# Nanobody variants against a cyanobacterial monooxygenase

The target is an antibiotic biosynthesis monooxygenase from Cyanophyceae. Its site spans a helical stretch, a loop and neighbouring strands.

Target sequence: MVASGPIPQAVSPQEDRSTMTGVVRTIGKVIAKPGKADALKALLMEVTELARENPGCLRFELLQGHANPGEFVTLGTWQDDAAFQSHFRSGYIDEFMREIPDLVDHPPDIQWYSPVM

Starting nanobody (VHH, 122 residues): QWQLVESGGGLVQAGGSLRLSCTASGFTVSTRTMGWYRQTAGNEREWVAFILPFGLTLYADSVKGRFTISRDNAKNTVYLQMNSLKPEDTAVYYCAARKYFSGALSGENLYWGQGTPVTVSS

Backbone model:
């Protein structure tokens, strides 16, 4: 049996300032094909529930557009970069991406930000 | 100033393969949704494949299993590996990058390459 304990931590200080050390905010937008809004909504509700169970998720919201009920926006707040990265590498995101080709005409748009105020 | 430079198109026999390349300048490909569209004569451009941040990928049903989108961050380049090509794949292929967050991938929100023609002969 090979022990694969924690990887030795050699920190490189020259890249420290590019690391997201504080809260990360994410915005996702997904637009359903005509007639597919309810199916997309159900999948996004499942993603929302699972994202909220992520230990570093401070907040995760799912919004539906008033002008276009097929448009959905997710708003995420992650305690740090690691929590943010963990969300997008999760199995539930992989599953979501496999299920949406029949529900959308365009890929999800994912953006991330540092809070300013 | 943004640029997208496509290459790799050409004439190929049905069943053959081509690899398209799209090299970006002015922005980093790893932080944006990048994709390939194609256009046949008399039709609107249709999406083919996308690569999102974190390596997430999405394929149109017509190409799933035959085409693979990937990127090389060191070269700031996105690729489309097209295998098992069919005459129906004949089109001009366009690399595209999302400019601004909006949720719509329309001509105003996409930055386009000039296109690279692909012809698949039977």
């Amino acid at each position: 049996m090979v022990a694969s304990g924690p990887i030795p931590q050699a920190v490189s200080p020259q890249e420290d300032r590019s690391t997201m050390t504080g809260v990360v905010r994410t915005i996702g937008k997904v637009i359903a094909k005509p007639g597919k809004a309810d199916a997309l909504k159900a999948l996004l509700m499942e993603v929302t529930e699972l994202a909220r169970e992520n230990p570093g998720c401070l907040r995760f919201e799912l919004l539906q557009g008033h002008a276009n009920p097929g448009e959905f926006v997710t708003l995420g707040t992650w305690q740090d970069d690691a929590a943010f990265q963990s969300h997008f590498r999760s199995g539930y995101i992989d599953e979501f991406m496999r299920e949406i080709p029949d529900l959308v005409d365009h890929p999800p748009d994912i953006q991330w930000y540092s809070p300013v105020m | 100033q943004w640029q997208l430079v496509e290459s790799g198109g050409g004439l190929v026999q049905a069943g053959g393969s081509l690899r398209l390349s799209c090299t970006a300048s002015g922005f980093t490909v790893s932080t944006r949704t990048m994709g390939w569209y194609r256009q046949t004569a008399g039709n609107e451009r249709e999406w083919v494949a996308f690569i999102l941040p974190f390596g997430l990928t999405l394929y149109a049903d017509s190409v799933k299993g035959r085409f693979t989108i990937s990127r090389d961050n060191a070269k700031n380049t996105v690729y489309l590996q097209m295998n098992s090509l069919k005459p129906e794949d004949t089109a001009v292929y366009y690399c595209a990058a999302r400019k601004y967050f909006s949720g719509a991938l329309s001509g105003e929100n996409l930055y386009w390459g000039q296109g690279t023609p692909v012809t698949v002969s039977s």

Numbering is sequential along each chain and follows no antibody scheme. The target's helical stretch runs from F84 to D102 and its loop from V104 to P108, while the strands contribute I27 to I31 and D109 to W112.

Every structure and outcome here is computed, and none is measured. Each variant is built on the baseline, the best design so far, and its changes carry forward only if it ranks higher.

## 1. F54G and G103P

Introduced into the starting design, F54G and G103P produce a large loss in predicted binding. Beforehand, F54 in CDR2 rests against target F84, Q85 and F88, while G103 in CDR3 grazes target K29, I31 and D109. The variant cannot be placed reliably. Losing the aromatic ring or stiffening CDR3 with proline could each be responsible.

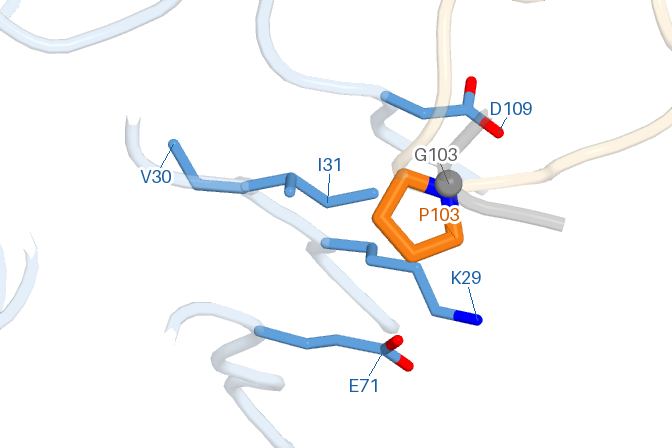
G103P near target K29, I31 and D109, overlaid on the earlier pose, with the old residue gray, the new one orange and the target blue. Each close-up shows one of several predicted models, with close polar atoms joined by dashes; the discussion ignores those that don't recur across predictions.

## 2. G107D

With G107D in place, the nanobody is predicted to outperform the baseline. G107 in CDR3 has no lasting contact, and aspartate only brushes target H106. Elsewhere, binder W47 trades a hydrogen bond to the target D105 backbone for packing on P101. Binder L58 and G103 gain contacts, while T31 and L105 lose some. The benefit may therefore be indirect. This variant becomes the baseline.

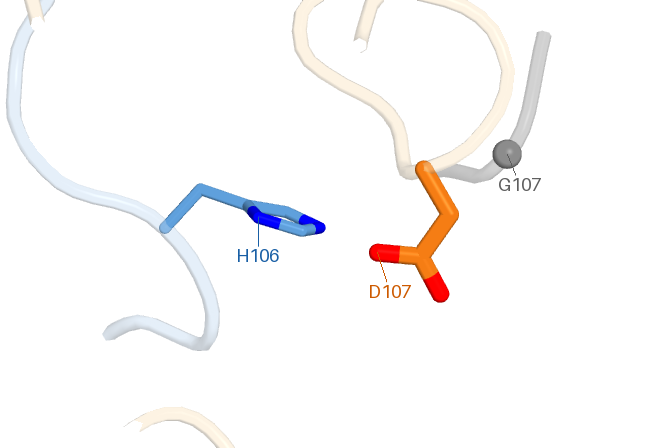
G107D beside target H106, with the old binder overlaid on the new pose.

## 3. T31I and F101G

Consider T31I with F101G, which greatly improves modelled binding. In CDR1, T31 hardly reaches target W112, whereas the more hydrophobic isoleucine packs against it. In CDR3, glycine gives up the packing of F101 on target I27, D109 and Q111, keeping only a light touch on D109 and Q111. Better cover for the tryptophan, less bulk in CDR3, or both may help. Both changes join G107D in the baseline.

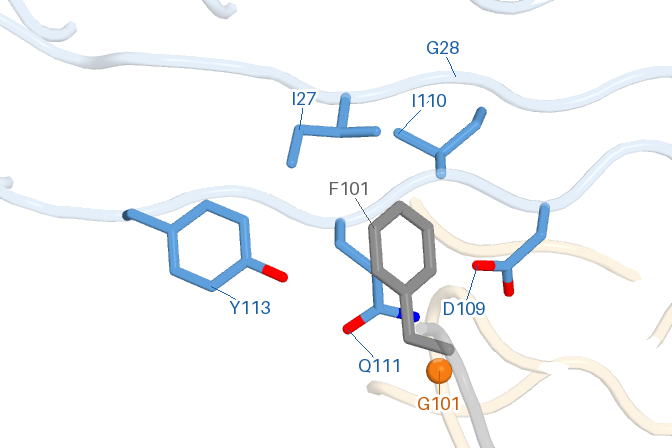
F101G among target I27, D109, Q111 and Y113.

## 4. G103E and D107T

The pair G103E and D107T stands far below the baseline in predicted binding. Binder position 107 still skims target H106, but E103 loses glycine's faint contact with target K29, and binder S102 loses its backbone hydrogen bond to that lysine. Glutamate forms no salt bridge there and may instead disturb the loop, although neither change is isolated.

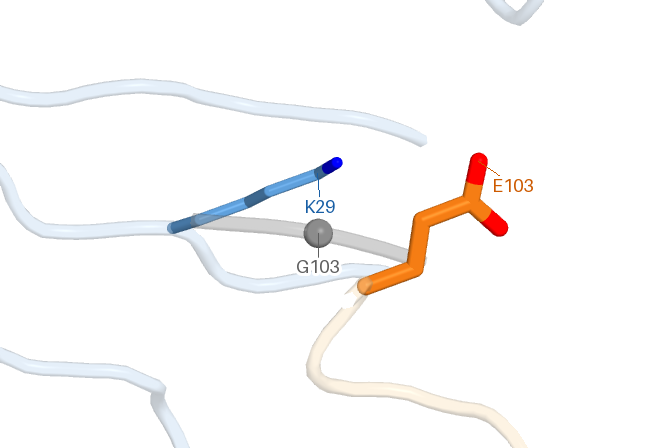
G103E near target K29.

## 5. L56N

Introduced into the baseline, L56N sharply reduces predicted binding. L56 in CDR2 lies against target I93 and M97. Asparagine keeps M97 and hydrogen-bonds to the target F88 backbone, but leaves I93, and binder L52 and F54 lose their packing on target P108 and Q85 respectively. New hydrogen bonds, including one from binder K64, apparently cannot replace nonpolar packing on this helical surface.

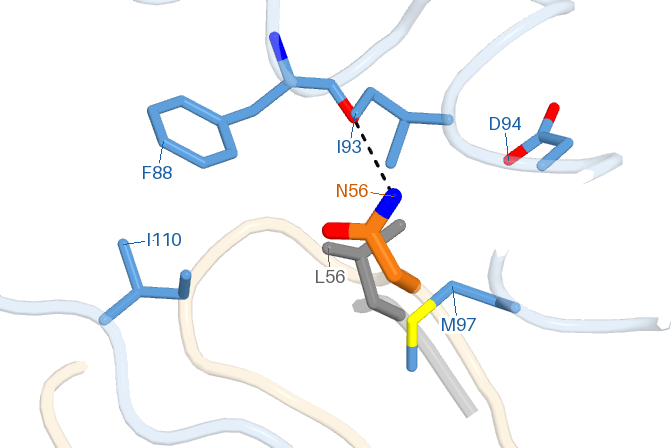
L56N among target F88, I93 and M97.

## 6. R98K

If R98K goes ahead, the baseline is expected to be much the better binder. R98 in CDR3 forms a salt bridge with target D109, packs on P107 and D109, and hydrogen-bonds to the backbone of P107 and P108. Lysine retains only the salt bridge, and binder S102 and L105 lose contacts with target K29. Charge alone seems insufficient: arginine's broad guanidinium group can reach an acid and backbone carbonyls together.

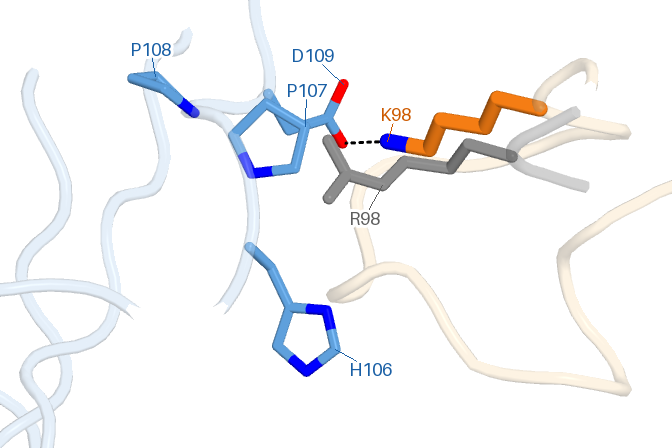
R98K beside target P107, P108 and D109.

## 7. P53L and D107E

Consider P53L with D107E, which greatly worsens computed binding. In the baseline, P53 in CDR2 sits against target W112 and binder D107 grazes target H106. No dependable pose emerges for the variant. Proline may hold CDR2 in a useful shape, but its loss cannot be separated from lengthening the acid at 107.

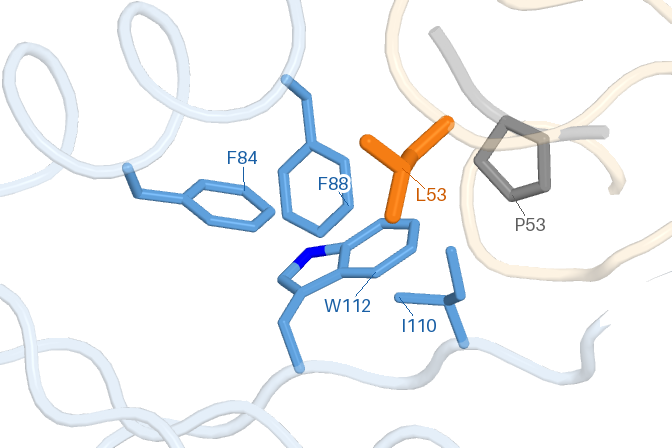
P53L near target F84, F88, I110 and W112.

## 8. F50G and S102G

The pair F50G and S102G roughly matches the baseline in predicted binding. Packing from CDR2 position 50 on target P107 fades, and CDR3 position 102 loses its backbone hydrogen bonds to target K29 and D109. The pose shifts: binder T33 now bonds to the target P108 backbone and binder Y37 engages target H106, while binder L58 and R98 lose some contacts. Gains plausibly offset losses, and neither change is kept.

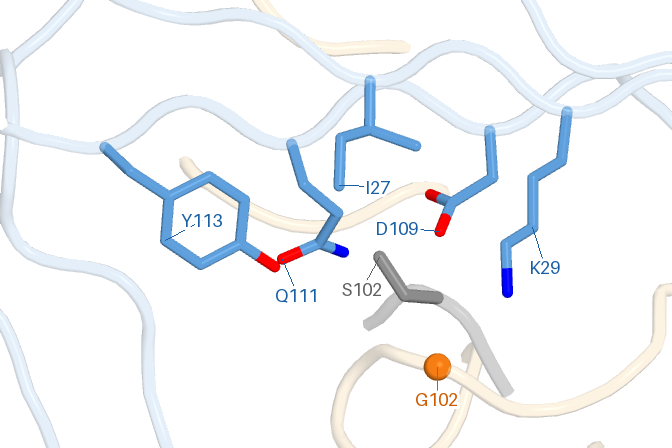
S102G near target K29, D109 and Q111.

## 9. F54A and L105M

Introduced together, F54A and L105M produce a large drop in modelled binding. Alanine removes the ring that meets target F84, Q85 and F88. Methionine replaces a CDR3 leucine that packs on target K29, V30, I31 and D109 and makes a backbone hydrogen bond to H106. Separate patches are altered at once, and without a trustworthy pose the loss cannot be assigned to either.

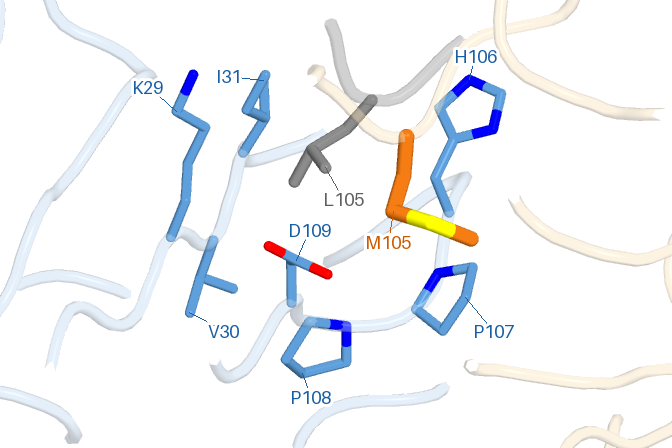
L105M near target K29, V30, I31 and D109, overlaid on the earlier pose.

## 10. G101Y

If G101Y is made, the baseline remains the better predicted binder. Binder G101 only skims target D109 and Q111. Tyrosine packs on Q111, and binder L105 gains packing on target H106, so the contacts do not explain the decline. Glycine may permit a CDR3 conformation that an aromatic residue makes less favorable.

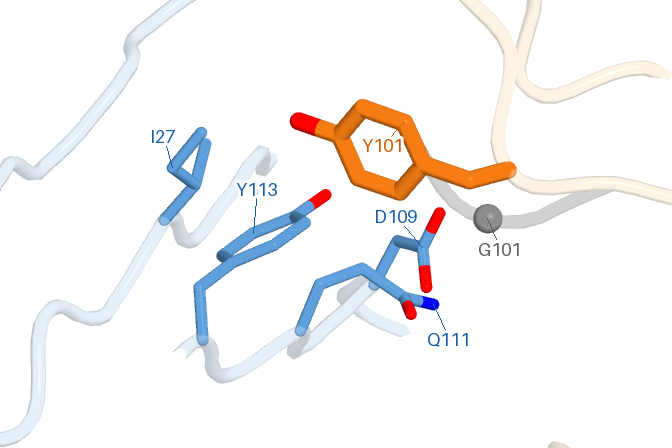
G101Y among target I27, D109, Q111 and Y113.

## 11. F54R

Consider F54R, which severely weakens predicted binding. A flexible, charged side chain replaces the ring lying on target F84, Q85 and F88, and the nanobody's placement becomes uncertain. This change isolates position 54 and suggests that the target's aromatic patch prefers an aromatic partner, consistent with the earlier glycine and alanine variants.

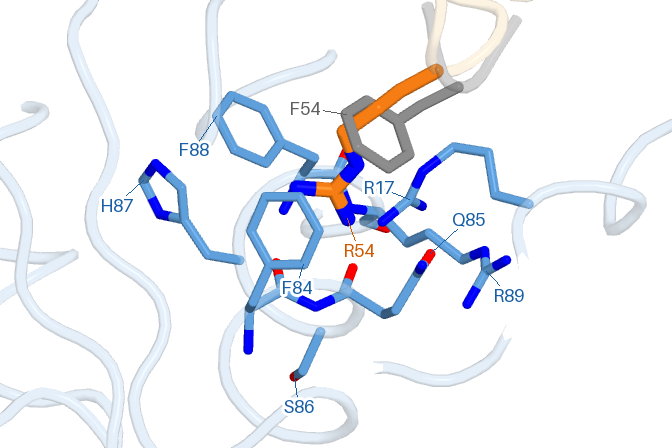
F54R near target F84, Q85 and F88, overlaid on the earlier pose.

## 12. Y59W and R98A

The pair Y59W and R98A underperforms the baseline in computed binding. Either ring at CDR2 position 59 just grazes target P101. Alanine at binder position 98 loses all of arginine's contacts with target P107, P108 and D109, and the bond from binder S102 to target K29 also disappears. The contacts point toward R98A, though the pairing leaves that an inference.

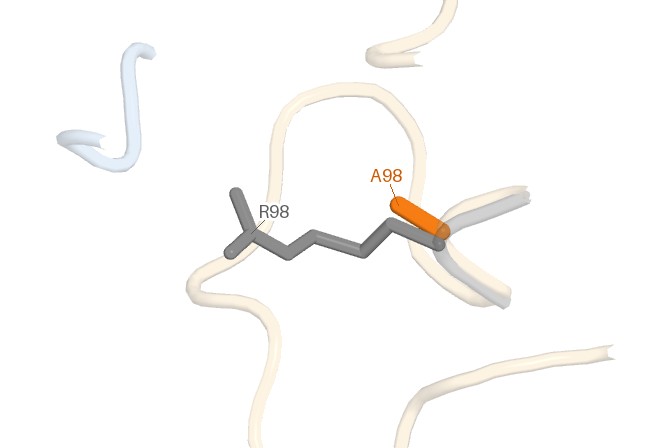
R98A, with no target residue near enough to draw.

## 13. F50S

Introduced alone, F50S produces a large loss in predicted binding. Serine still packs on target P107, and binder L52 gains target I110, so the contacts offer little explanation. A ring should cover proline better than a small polar group does, yet glycine here is tolerated alongside S102G in a shifted pose. The value of F50 may depend on the pose.

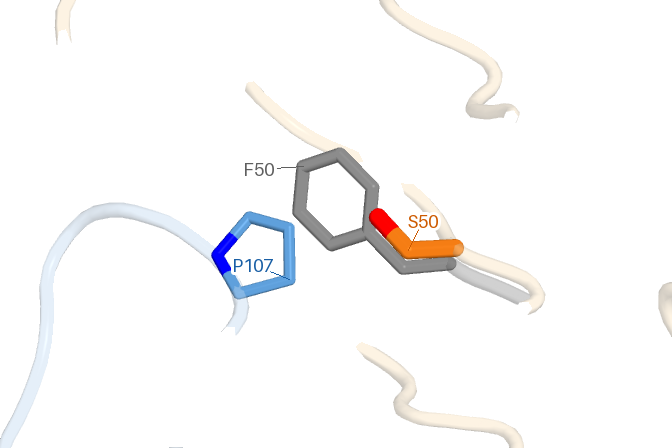
F50S beside target P107.

## 14. F50K and G103D

If F50K and G103D go ahead, the baseline is predicted to bind far better than the result. Charges replace the ring on target P107 and the glycine near target K29, and no reliable arrangement is found. Burying lysine or restricting the CDR3 backbone could each be costly.

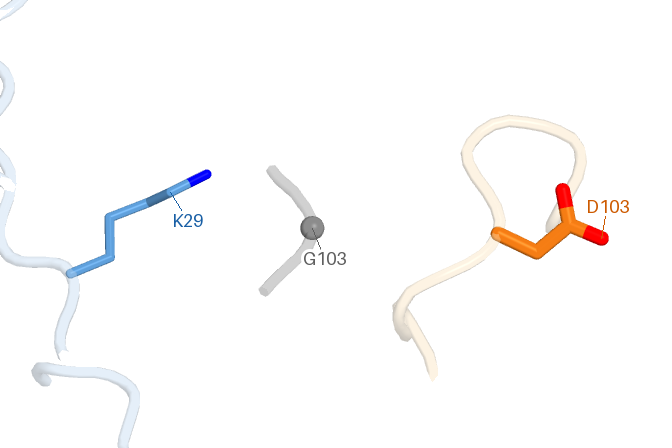
G103D near target K29, overlaid on the earlier pose.

## 15. L58F and R98S

Consider L58F with R98S, which greatly worsens modelled binding. L58 in CDR2 fits among target M97, I100, P101 and P107, where phenylalanine may be too bulky. Serine is probably too short to reproduce the bonds from binder R98 to target P107, P108 and D109. The variant's pose is too uncertain to test either idea.

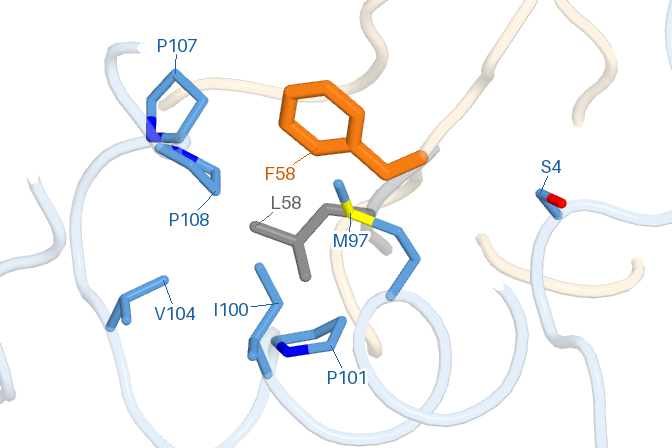
L58F among target M97, I100, P101 and P107.

## 16. T33Y and F54I

The pair T33Y and F54I falls far short of the baseline in predicted binding. In CDR1, tyrosine exchanges threonine's packing on target P107 for P108 and D109, and hydrogen-bonds to D109 and the backbone of P108 and I110. Binder R98 meanwhile loses part of its hold on that segment. Binder I54 keeps target F84 and F88 but swaps Q85 for W112. Tyrosine may compete with arginine, or isoleucine may be a poor substitute for the ring.

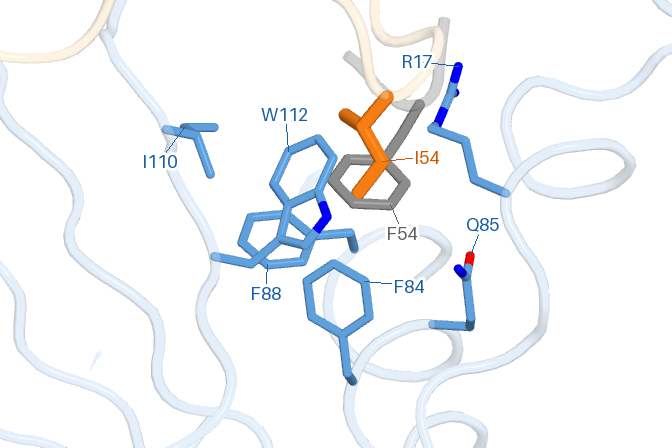
F54I among target F84, Q85, F88 and W112.

## 17. P53R and G103A

Introduced into the baseline, P53R and G103A cause a steep fall in computed binding. Binder R53 still packs on target W112 and adds a hydrogen bond to Q111, while binder A103 turns a faint contact with target K29 into a backbone hydrogen bond. These gains do not account for the result. Replacing proline or glycine may carry a cost in loop conformation.

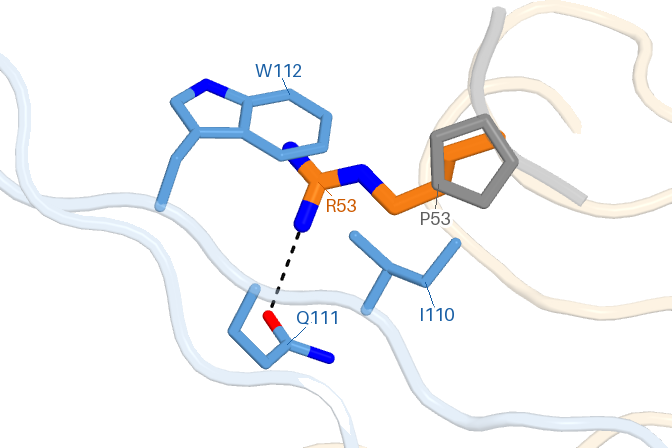
P53R beside target I110, Q111 and W112.

## 18. G101F and S106V

If G101F and S106V are made, the baseline is expected to be by far the stronger binder. Restoring binder F101 recovers packing on target I27, D109 and Q111, while binder position 106 brushes target H106 as before. However, binder R98 and L105 lose packing on target P107 and K29 respectively. As with tyrosine, a ring at 101 may unsettle CDR3, though valine could contribute.

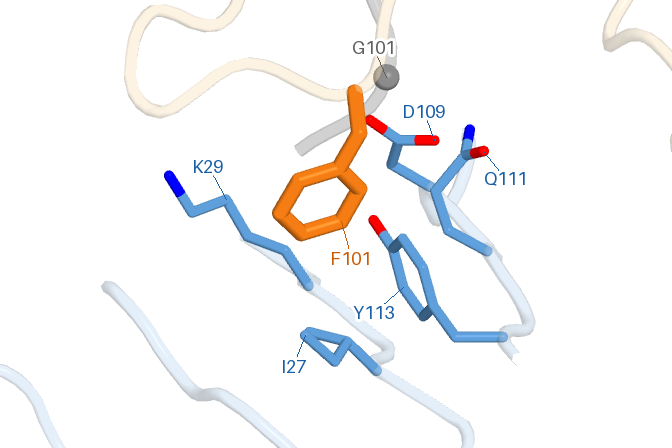
G101F among target I27, K29, D109 and Q111.

## 19. Y59H

Consider Y59H, which leaves predicted binding about the same. Histidine, like tyrosine, scarcely meets target P101, and binder L105 gains packing on target H106. Position 59 appears peripheral to the interface. The baseline stays unchanged.

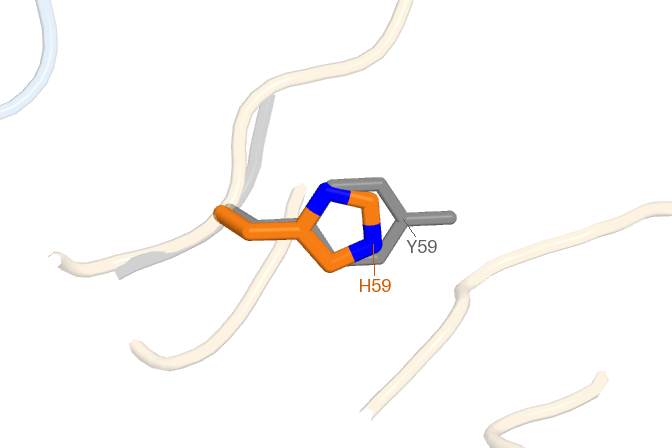
Y59H, with no target residue close enough to show.

## The best design and what the predictions favor

The best design is variant 3, carrying T31I, F101G and G107D. It is predicted to bind far better than the start, with moderate confidence in its modelled interface.

Final sequence: QWQLVESGGGLVQAGGSLRLSCTASGFTVSIRTMGWYRQTAGNEREWVAFILPFGLTLYADSVKGRFTISRDNAKNTVYLQMNSLKPEDTAVYYCAARKYGSGALSDENLYWGQGTPVTVSS

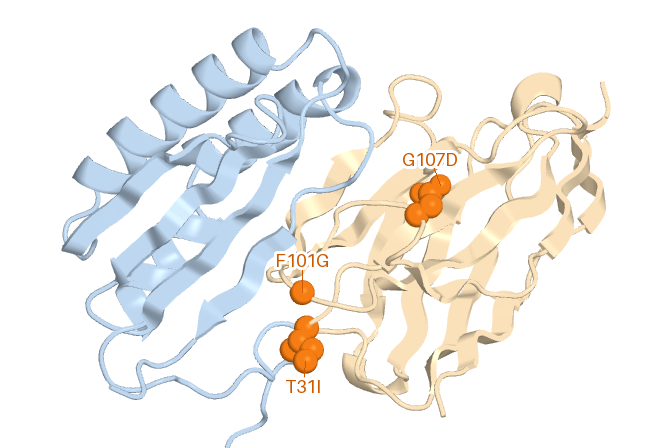
The final complex, with the target pale blue, the binder pale orange and side chains that differ from the start as orange spheres.

Across CDR1 and CDR2, the predictions favor a nonpolar face: aromatic F54 against target F84 and F88, aliphatic L56 against target I93 and M97, and, in this pose, F50 over target P107. Binder L52 and L58 extend that face, and I31 and P53 cover target W112, although none of these is tested alone.

In CDR3, they favor arginine at 98, which engages both target D109 and the adjacent backbone. Glycine is preferred to a ring at 101, and aspartate to glycine at 107. The best design also keeps L105 packed on the strands and the backbone bonds of S102. Glycine is the cautious choice at 103, since every replacement fares badly, though always alongside another change.

The predictions argue against polar or charged substitutions in the hydrophobic face, lysine as a stand-in for binder R98, and bulk added merely to make contacts. Against this target, extra contacts often accompany weaker predicted binding.